Redesigning a nanobody against an Ada metal-binding domain

The target is an Ada DNA repair metal-binding domain-containing protein from Alphaproteobacteria.

Target sequence: MHLDDDRLYAGLLERDAVLAGAALVCVTSTGIFCRLTCPARKPKRENCRFEPSVEACVAAGFRACKRCHPEGWQAGAQIFSPLAGSGSASASNP

Starting nanobody, numbered sequentially along the chain: QVQLQESGGGSVQAGGSLRLSCVASGSKYIPNVMDWYRQAPGKQRELVAGINAGGTAGYGDFVKGRFTISRDNAKNTVYLQMDSLKPEDTAVYYCAALLLRPGRTATDYWGHGTQVTVSS

The predicted pose of the binder on its target:
């Protein structure tokens, strides 16, 4: 059973909130990393590499998307997107 | 090297409840996503529910409202509370875990399943 990339790619296509809070997508054809919720055109599956953190994407040589601004992304219960325009979902206390 | 161990399956009459558990072992890292899938005889395997490490949950369209997924990160355990069970819920239920490590291809792990049988 090989569902690891299928699950992640399906989450990218469907804007799945579970996966949007678990991973970023690094697009090998462009050199850009994005939130799974990015409004830009969805890349082909073979051009997707999924990473658990911004630090992992940067270490792999990818740069932040200028549309979804993933540099501030944190793993967890992320329920907002750049298109929503809200900034109040960040953790205010430890 | 992650091992998933399901428990809590069994037989129940329609309208009853069951609570499935799945413990992840063999890794000190919390899986990024844990899912429950089910497969009835002659049917395709289908996603029942998923939950990420931050506690965000999602459900397949036809099971939402009756089932609740939750997780205890300290115990590396995911739960599926199944209420108002119907004969149509009869299936083998599989726990799956998705592990994302920096710079590595994502890896999935599967339990060998637990039988849920709902009799009318």
């Amino acid at each position: 059973m090989h569902l690891d990339d299928d699950r992640l790619y399906a989450g990218l296509l469907e804007r799945d909130a579970v996966l949007a809070g678990a991973a970023l997508v690094c697009v090998t054809s462009t050199g850009i990393f994005c939130r799974l919720t990015c409004p830009a055109r969805k890349p082909k599956r073979e051009n997707c590499r999924f990473e658990p953190s911004v630090e992992a994407c940067v270490a792999a040589g990818f740069r932040a998307c200028k549309r979804c601004h993933p540099e501030g992304w944190q793993a967890g219960a992320q329920i907002f997107s750049p298109l929503a325009g809200s900034g109040s979902a960040s953790a205010s206390n430890p | 090297q992650v091992q998933l161990q399901e428990s809590g399956g069994g037989s129940v009459q329609a309208g009853g409840s069951l609570r499935l558990s799945c413990v992840a072992s063999g890794s000190k890292y919390i899986p990024n996503v844990m899912d429950w899938y089910r497969q009835a005889p002659g049917k395709q395997r289908e996603l029942v529910a998923g939950i990420n490490a931050g506690g965000t949950a999602g459900y397949g369209d036809f099971v939402k409202g009756r089932f609740t997924i939750s997780r205890d990160n300290a115990k590396n355990t995911v739960y599926l509370q199944m209420d108002s069970l119907k004969p149509e819920d009869t299936a083998v239920y599989y726990c799956a875990a998705l592990l994302l490590r920096p710079g590595r291809t994502a890896t999935d792990y599967w339990g060998h399943g637990t039988q849920v049988t709902v009799s009318s």

All structures and binding effects here are computed, not measured.

Q: Does Asp108Asn, in the binder's CDR3, raise predicted binding?

A: It does, and this becomes the working design. Asp108 hydrogen-bonds to the target's Leu3 backbone but sits against the target's negatively charged Asp4. The binder repositions, and Asn108 only brushes target Met1, Leu3 and Asp4. Relief of charge repulsion probably outweighs the lost bond.

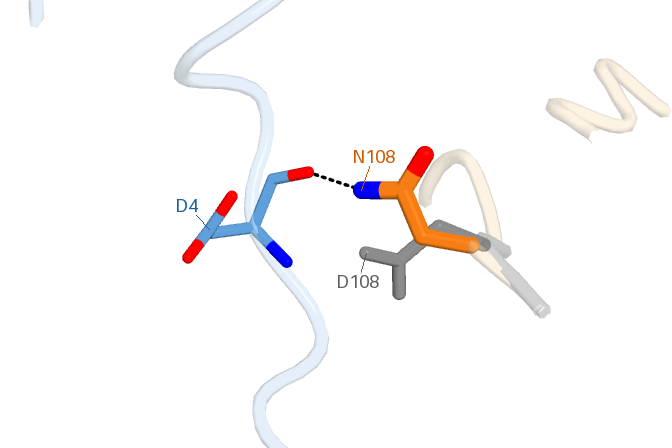
Asp108Asn near target Asp4, with the old binder overlaid on the new pose, the old side chain gray, the new one orange and target residues blue. Throughout, dashed lines are the polar contacts of just the one model drawn; the text follows the consensus of the predictions, so the two can differ.

Q: If you try Tyr29Ser in CDR1, what do you anticipate?

A: Essentially no predicted change, so Tyr29 stays. Neither side chain makes lasting contact with the target, which may be why the ring is dispensable.

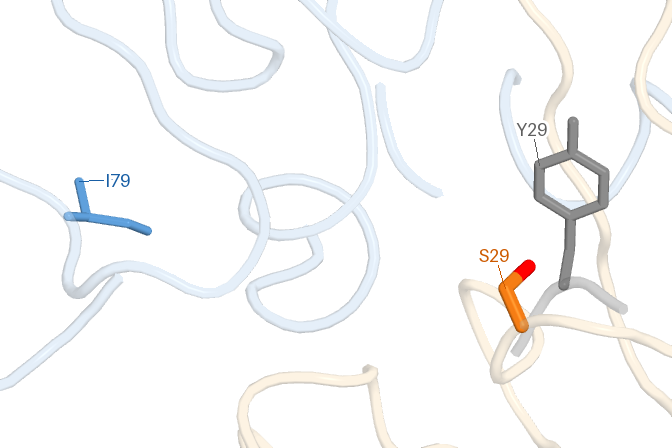
Tyr29Ser, shown with target Ile79.

Q: Could Asn32Arg in CDR1, with Thr107Ser in CDR3, weaken the interaction?

A: Yes, it likely does, and both are dropped. Asn32 grazes target Ala22 and Pro52, whereas arginine lies against both and hydrogen-bonds to their backbones. Serine loses threonine's faint contact with target Leu3. These contacts do not explain the decline, and neither substitution can be singled out.

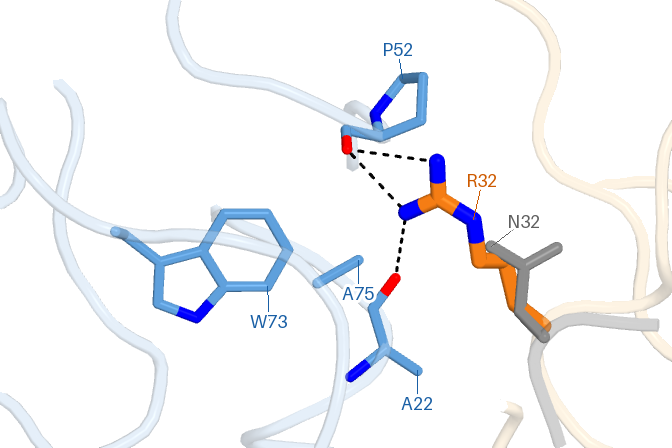
Asn32Arg with target Ala22, Pro52, Trp73 and Ala75.

Q: Does Asn52Asp in CDR2 raise predicted binding?

A: It doesn't; it lowers it sharply, so Asn52 stays. Asparagine rests against target Val18 and hydrogen-bonds to its backbone. Aspartate loses that bond and, in an altered pose, only skims target Ala17, Val18, Gly21 and Gly76. The site probably needs the amide's hydrogen-bond donor, which aspartate lacks despite its similar shape.

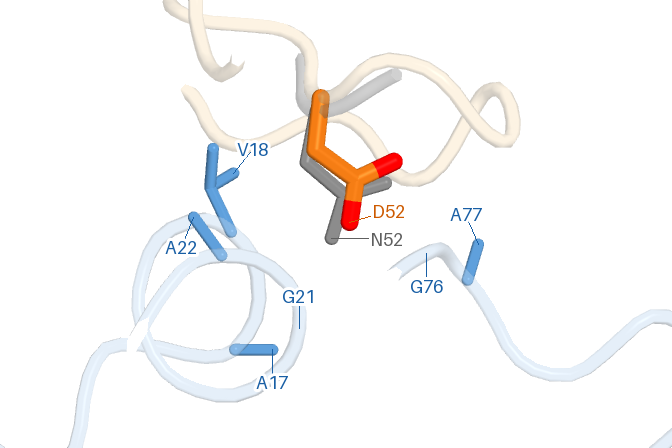
Asn52Asp among target Ala17, Val18, Gly21 and Gly76.

Q: What would you expect from Ile51Val in CDR2 together with Leu100Ile in CDR3?

A: A predicted improvement, and both join the working design. Binder residue 51 hardly reaches target Val18 in either form. Residue 100 keeps target Leu8 and Pro52 while trading Ala23 and Phe50 for Ala22 and Glu51. Isoleucine's different branching may suit this largely nonpolar patch, though the credit belongs to the pair.

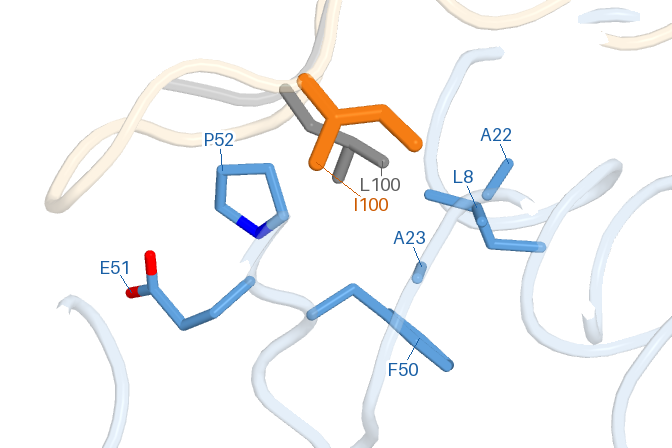
Leu100Ile with target Leu8, Ala22, Ala23, Phe50, Glu51 and Pro52.

Q: Could Arg101Lys in CDR3 weaken the interaction?

A: Unlikely; it should stay similar, and Arg101 is retained. Both positive side chains only graze target Glu51 and Pro52. Elsewhere, binder Thr105 meets target Asp4 and binder Ala106 hydrogen-bonds to Asp4 and Asp5, while binder Ile30 leaves target Ile79, all with no net benefit.

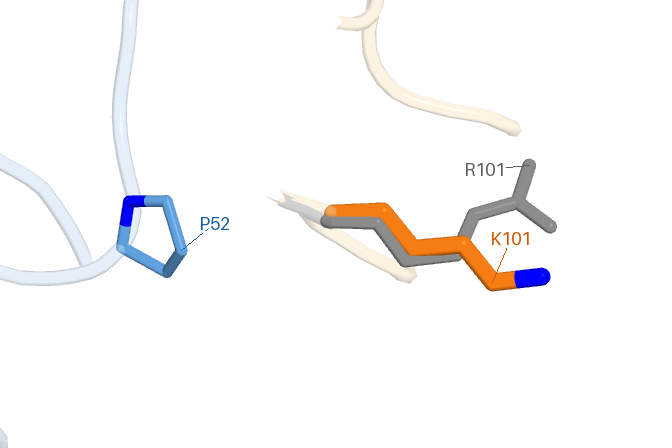
Arg101Lys beside target Pro52.

Q: Does Ile100Val in CDR3 raise predicted binding?

A: It doesn't; it lowers it, so isoleucine stays. Valine, one carbon smaller, keeps target Glu51 and Pro52 but loses Leu8 and Ala22. This suggests that the position needs enough length to span the patch.

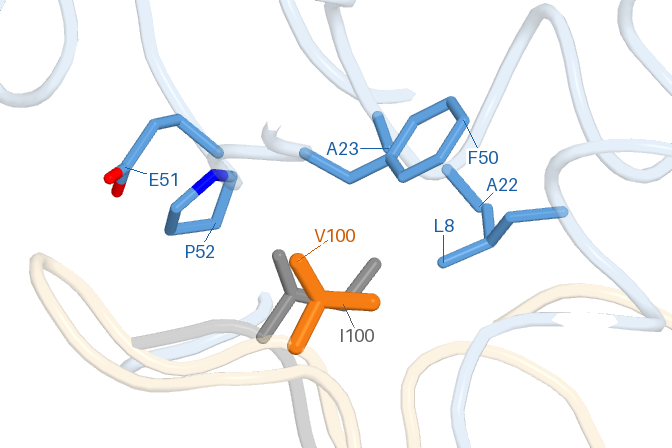
Ile100Val with target Leu8, Ala22, Glu51 and Pro52.

Q: If you try Thr105Tyr in CDR3, what outcome do you anticipate?

A: About the same predicted binding, so the working design is unchanged. Threonine brushes target Asp5, while the larger tyrosine settles against target Leu3 and Arg49. There is apparently room for a ring, but the added contact brings no clear reward.

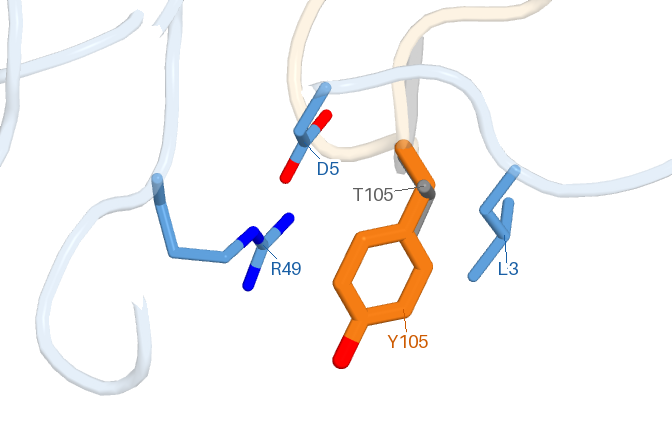
Thr105Tyr near target Leu3, Asp5 and Arg49.

Q: Could Ser27Arg in CDR1, with Leu98Lys in CDR3, weaken the interaction?

A: Yes, weaker binding is predicted, and neither is kept. Binder residue 27 has no stable target contact either way. Lysine touches target Leu8 as leucine does, but the binder moves and its Ile30 loses target Ile79. A charge beside nonpolar Leu8 is a plausible cost, though this round does not isolate it.

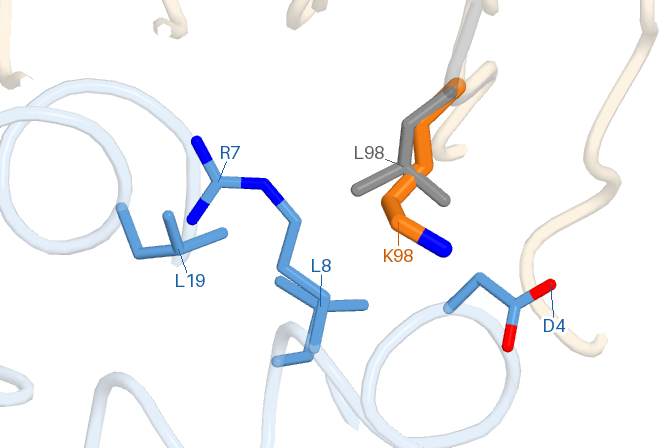
Leu98Lys with target Asp4, Arg7, Leu8 and Leu19.

Q: Does Asn32Leu in CDR1, combined with Gly54Pro in CDR2, raise predicted binding?

A: It doesn't; it falls steeply, and both are discarded. Beforehand, Asn32 lightly touches target Ala22 and Pro52, and Gly54 skims target Gly76 and Ala77. The variant cannot be placed reliably, so its contacts are unknown. Proline may forbid a loop shape that glycine allows, but leucine could also be responsible.

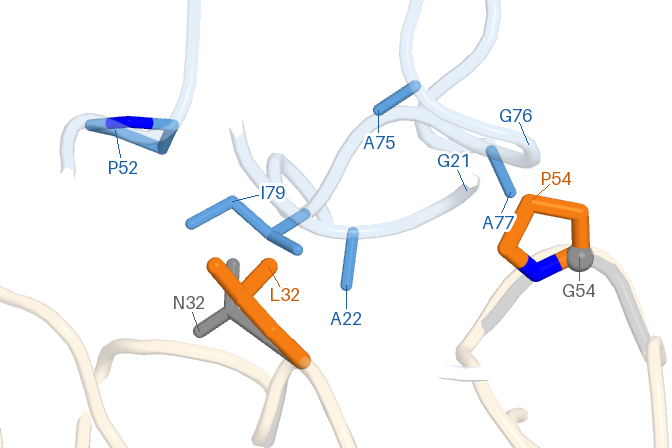
Asn32Leu and Gly54Pro overlaid on the earlier design's pose, near target Ala22, Pro52, Gly76 and Ala77.

Q: What do you anticipate from Asp35Glu in CDR1 with Leu98Tyr in CDR3?

A: A predicted decline, so neither carries forward. Glutamate preserves the salt bridge to target Arg7 but loses aspartate's snug fit against it, and tyrosine meets Arg7 instead of target Leu8. As the binder resettles, its Ala106 gains a hydrogen bond to target Asp5 and its framework Leu47 leaves Arg7. Either larger side chain might disturb the arrangement around that arginine.

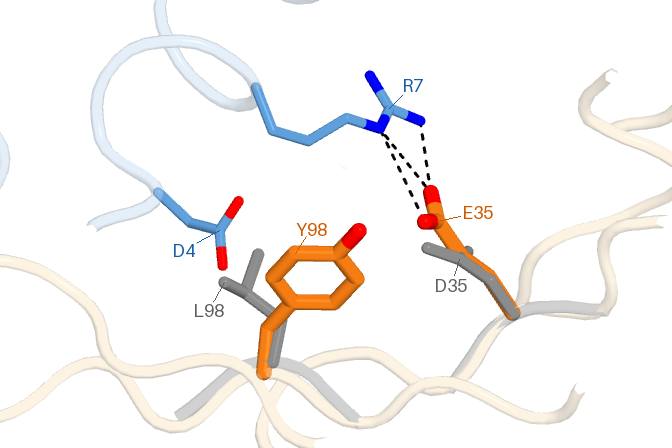
Leu98Tyr and Asp35Glu near target Asp4 and Arg7, with the old binder overlaid on the new pose.

Q: Could Gly50Ile in CDR2 weaken the interaction?

A: Yes, it likely weakens it greatly, so Gly50 stays. Glycine lies just within reach of target Arg7 and Val18. Isoleucine presses on Val18 and the binder is displaced: its Thr56 gains Val18, but its Val33 loses Val18 and its Leu47 loses Arg7. Having no side chain here probably lets the neighbors come close.

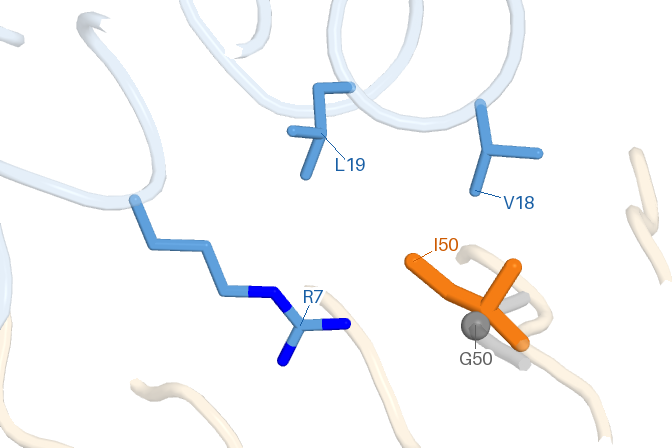
Gly50Ile with target Arg7, Val18 and Leu19.

Q: Does Asp35Tyr in CDR1, with Gly54Leu in CDR2, raise predicted binding?

A: It doesn't; the drop is large, and both are dropped. Tyrosine gives up the salt bridge and only grazes target Arg7 and Leu19, while leucine leans on target Gly76. In the new pose, binder Thr105 and Ala106 gain contacts around target Asp4 and Asp5, but binder Ile30 and Leu47 lose target Ile79 and Arg7, respectively. The missing charge pair is a likely cause, though replacing glycine may contribute.

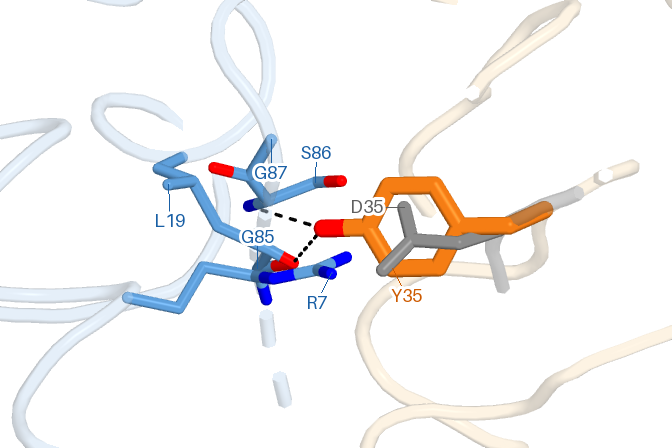
Asp35Tyr near target Arg7 and Leu19.

Q: If you try Asn108Asp in CDR3, what do you expect?

A: A predicted decline, so Asn108 stays. Asparagine lightly touches target Asp4. Aspartate recovers its backbone hydrogen bond to target Leu3, and the binder shifts, bringing its Trp110 onto Leu3 and its Ala106 onto Asp4. Binder Ile30 and Leu47 again lose their partners. As in the first round, a neutral residue seems better suited to this acidic stretch.

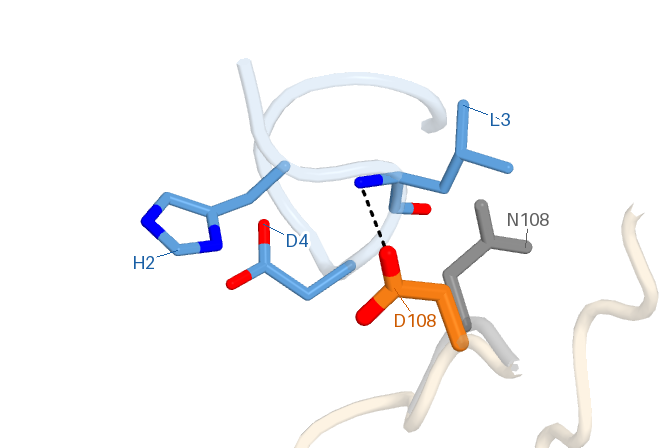
Asn108Asp near target His2, Leu3 and Asp4, with the old binder overlaid on the new pose.

Q: Could Asp35Asn in CDR1, with Arg101Thr in CDR3, weaken the interaction?

A: Yes, severely, by prediction, and neither is kept. No trustworthy complex emerges, so new contacts cannot be read. Neutral asparagine cannot form Asp35's salt bridge with target Arg7, whereas Arg101 has only marginal contact with target Glu51 and Pro52 to lose. That points toward position 35 without proving it.

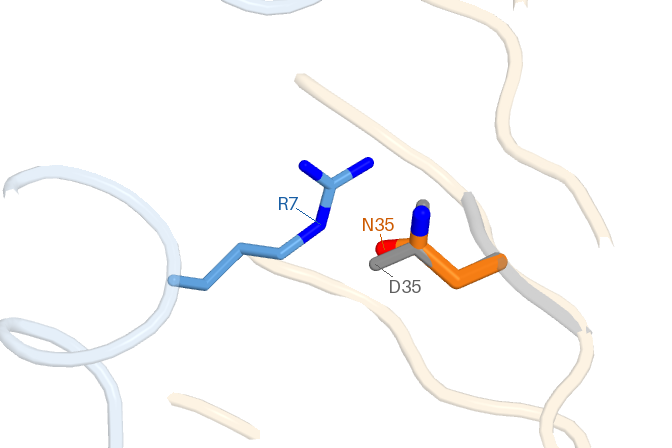
Asp35Asn beside target Arg7, with the variant overlaid on the earlier design's pose.

Q: Does Gly103His in CDR3 raise predicted binding?

A: It does, and it enters the working design. The backbone hydrogen bond to target Glu51 survives, and the ring now covers Ala56 and Ala60 on a target helix. Binder Thr105 also settles against target Leu3 and Asp4, and binder Ala106 forms a backbone-to-backbone bond with Asp4. The small alanines probably offer a ring an accessible surface that glycine leaves unused.

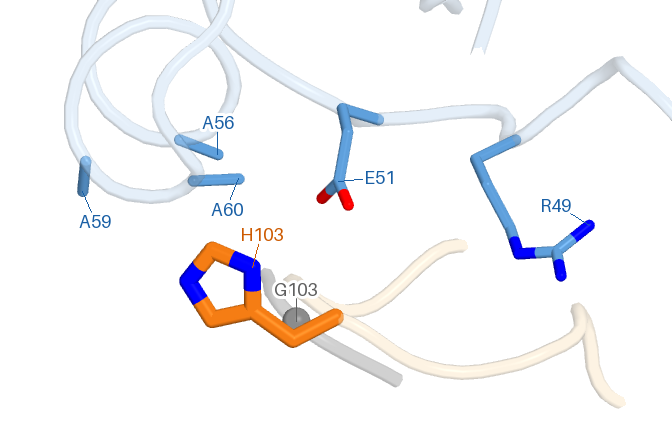
Gly103His with target Glu51, Ala56, Ala59 and Ala60.

Q: What do you anticipate from Val51Trp in CDR2 with Thr105Lys in CDR3?

A: A large predicted decline, and both are set aside. Tryptophan loses valine's slight contact with target Val18. Lysine gives up threonine's hold on target Leu3 and Asp4 and merely brushes Pro52. The binder reorients, and its Leu47 leaves target Arg7. Tryptophan's bulk may distort CDR2, or the lost CDR3 contacts may matter; the two cannot be separated.

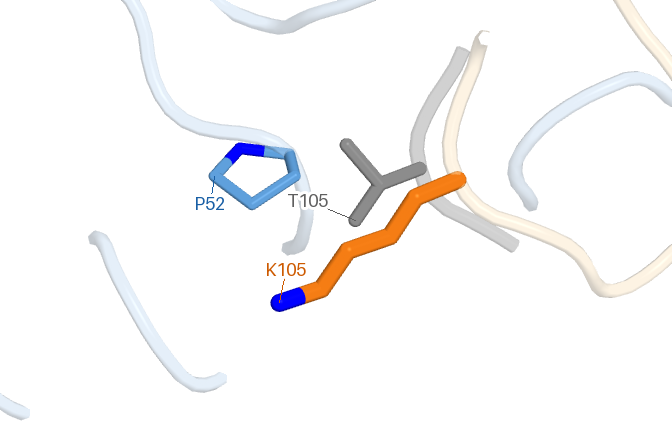
Thr105Lys near target Pro52, with the old binder overlaid on the new pose.

Q: Could His103Tyr in CDR3 weaken the interaction?

A: Unlikely; it should stay similar, and histidine remains. Tyrosine keeps the backbone bond to target Glu51 and the contacts with Ala56 and Ala60, and adds Ala59. Either ring appears to cover the useful part of this helix.

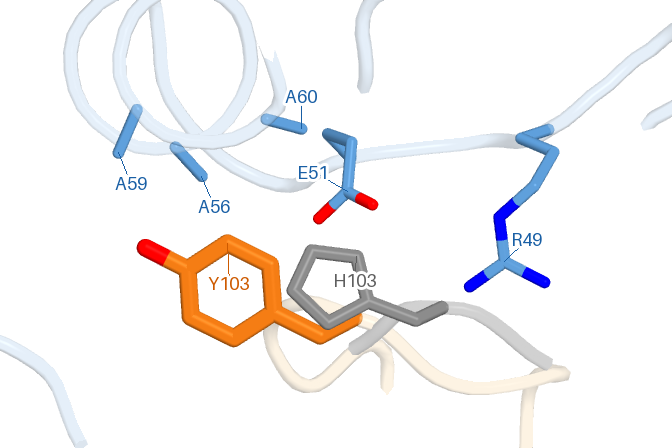
His103Tyr with target Glu51, Ala56, Ala59 and Ala60.

The best design overall carries Ile51Val, Leu100Ile, Gly103His and Asp108Asn. It is predicted to bind far better than the starting nanobody, with a confidently modelled interface.

Final sequence: QVQLQESGGGSVQAGGSLRLSCVASGSKYIPNVMDWYRQAPGKQRELVAGVNAGGTAGYGDFVKGRFTISRDNAKNTVYLQMDSLKPEDTAVYYCAALLIRPHRTATNYWGHGTQVTVSS

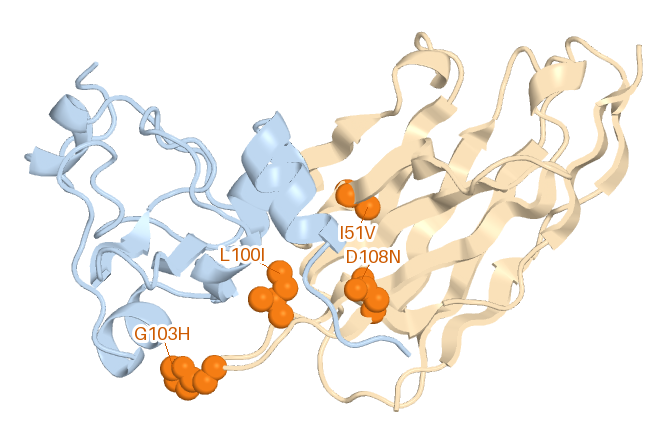
The whole final complex, with the target pale blue, the binder pale orange and side chains that differ from the start as orange spheres.

The predictions favor a binder with aspartate at 35 to pair with target Arg7, supported by Leu47. At target Val18 they favor Asn52 bonding to the backbone, Val33 alongside, and glycine at 50 to leave room.

In the binder's CDR3, they favor nonpolar Leu98 against target Leu8 and an isoleucine-sized residue at 100 spanning Leu8, Ala22 and Pro52. Binder Pro102 rests on target Pro52 and Ala56, and a histidine or tyrosine ring at 103 covers Ala56 and Ala60. Binder residues 105 to 109 follow the target's first five residues, with neutral Asn108 making hydrogen bonds to the backbones of His2 and Asp4.

The clearest things to avoid in the binder are aspartate at 52 or 108, bulk at 50 and shortening residue 100 to valine. Replacing Asn32, Asp35, Gly54 or Leu98, or putting tryptophan at 51, also looks unfavorable, though that evidence comes only from paired substitutions. Extra contacts alone do not ensure better predicted binding.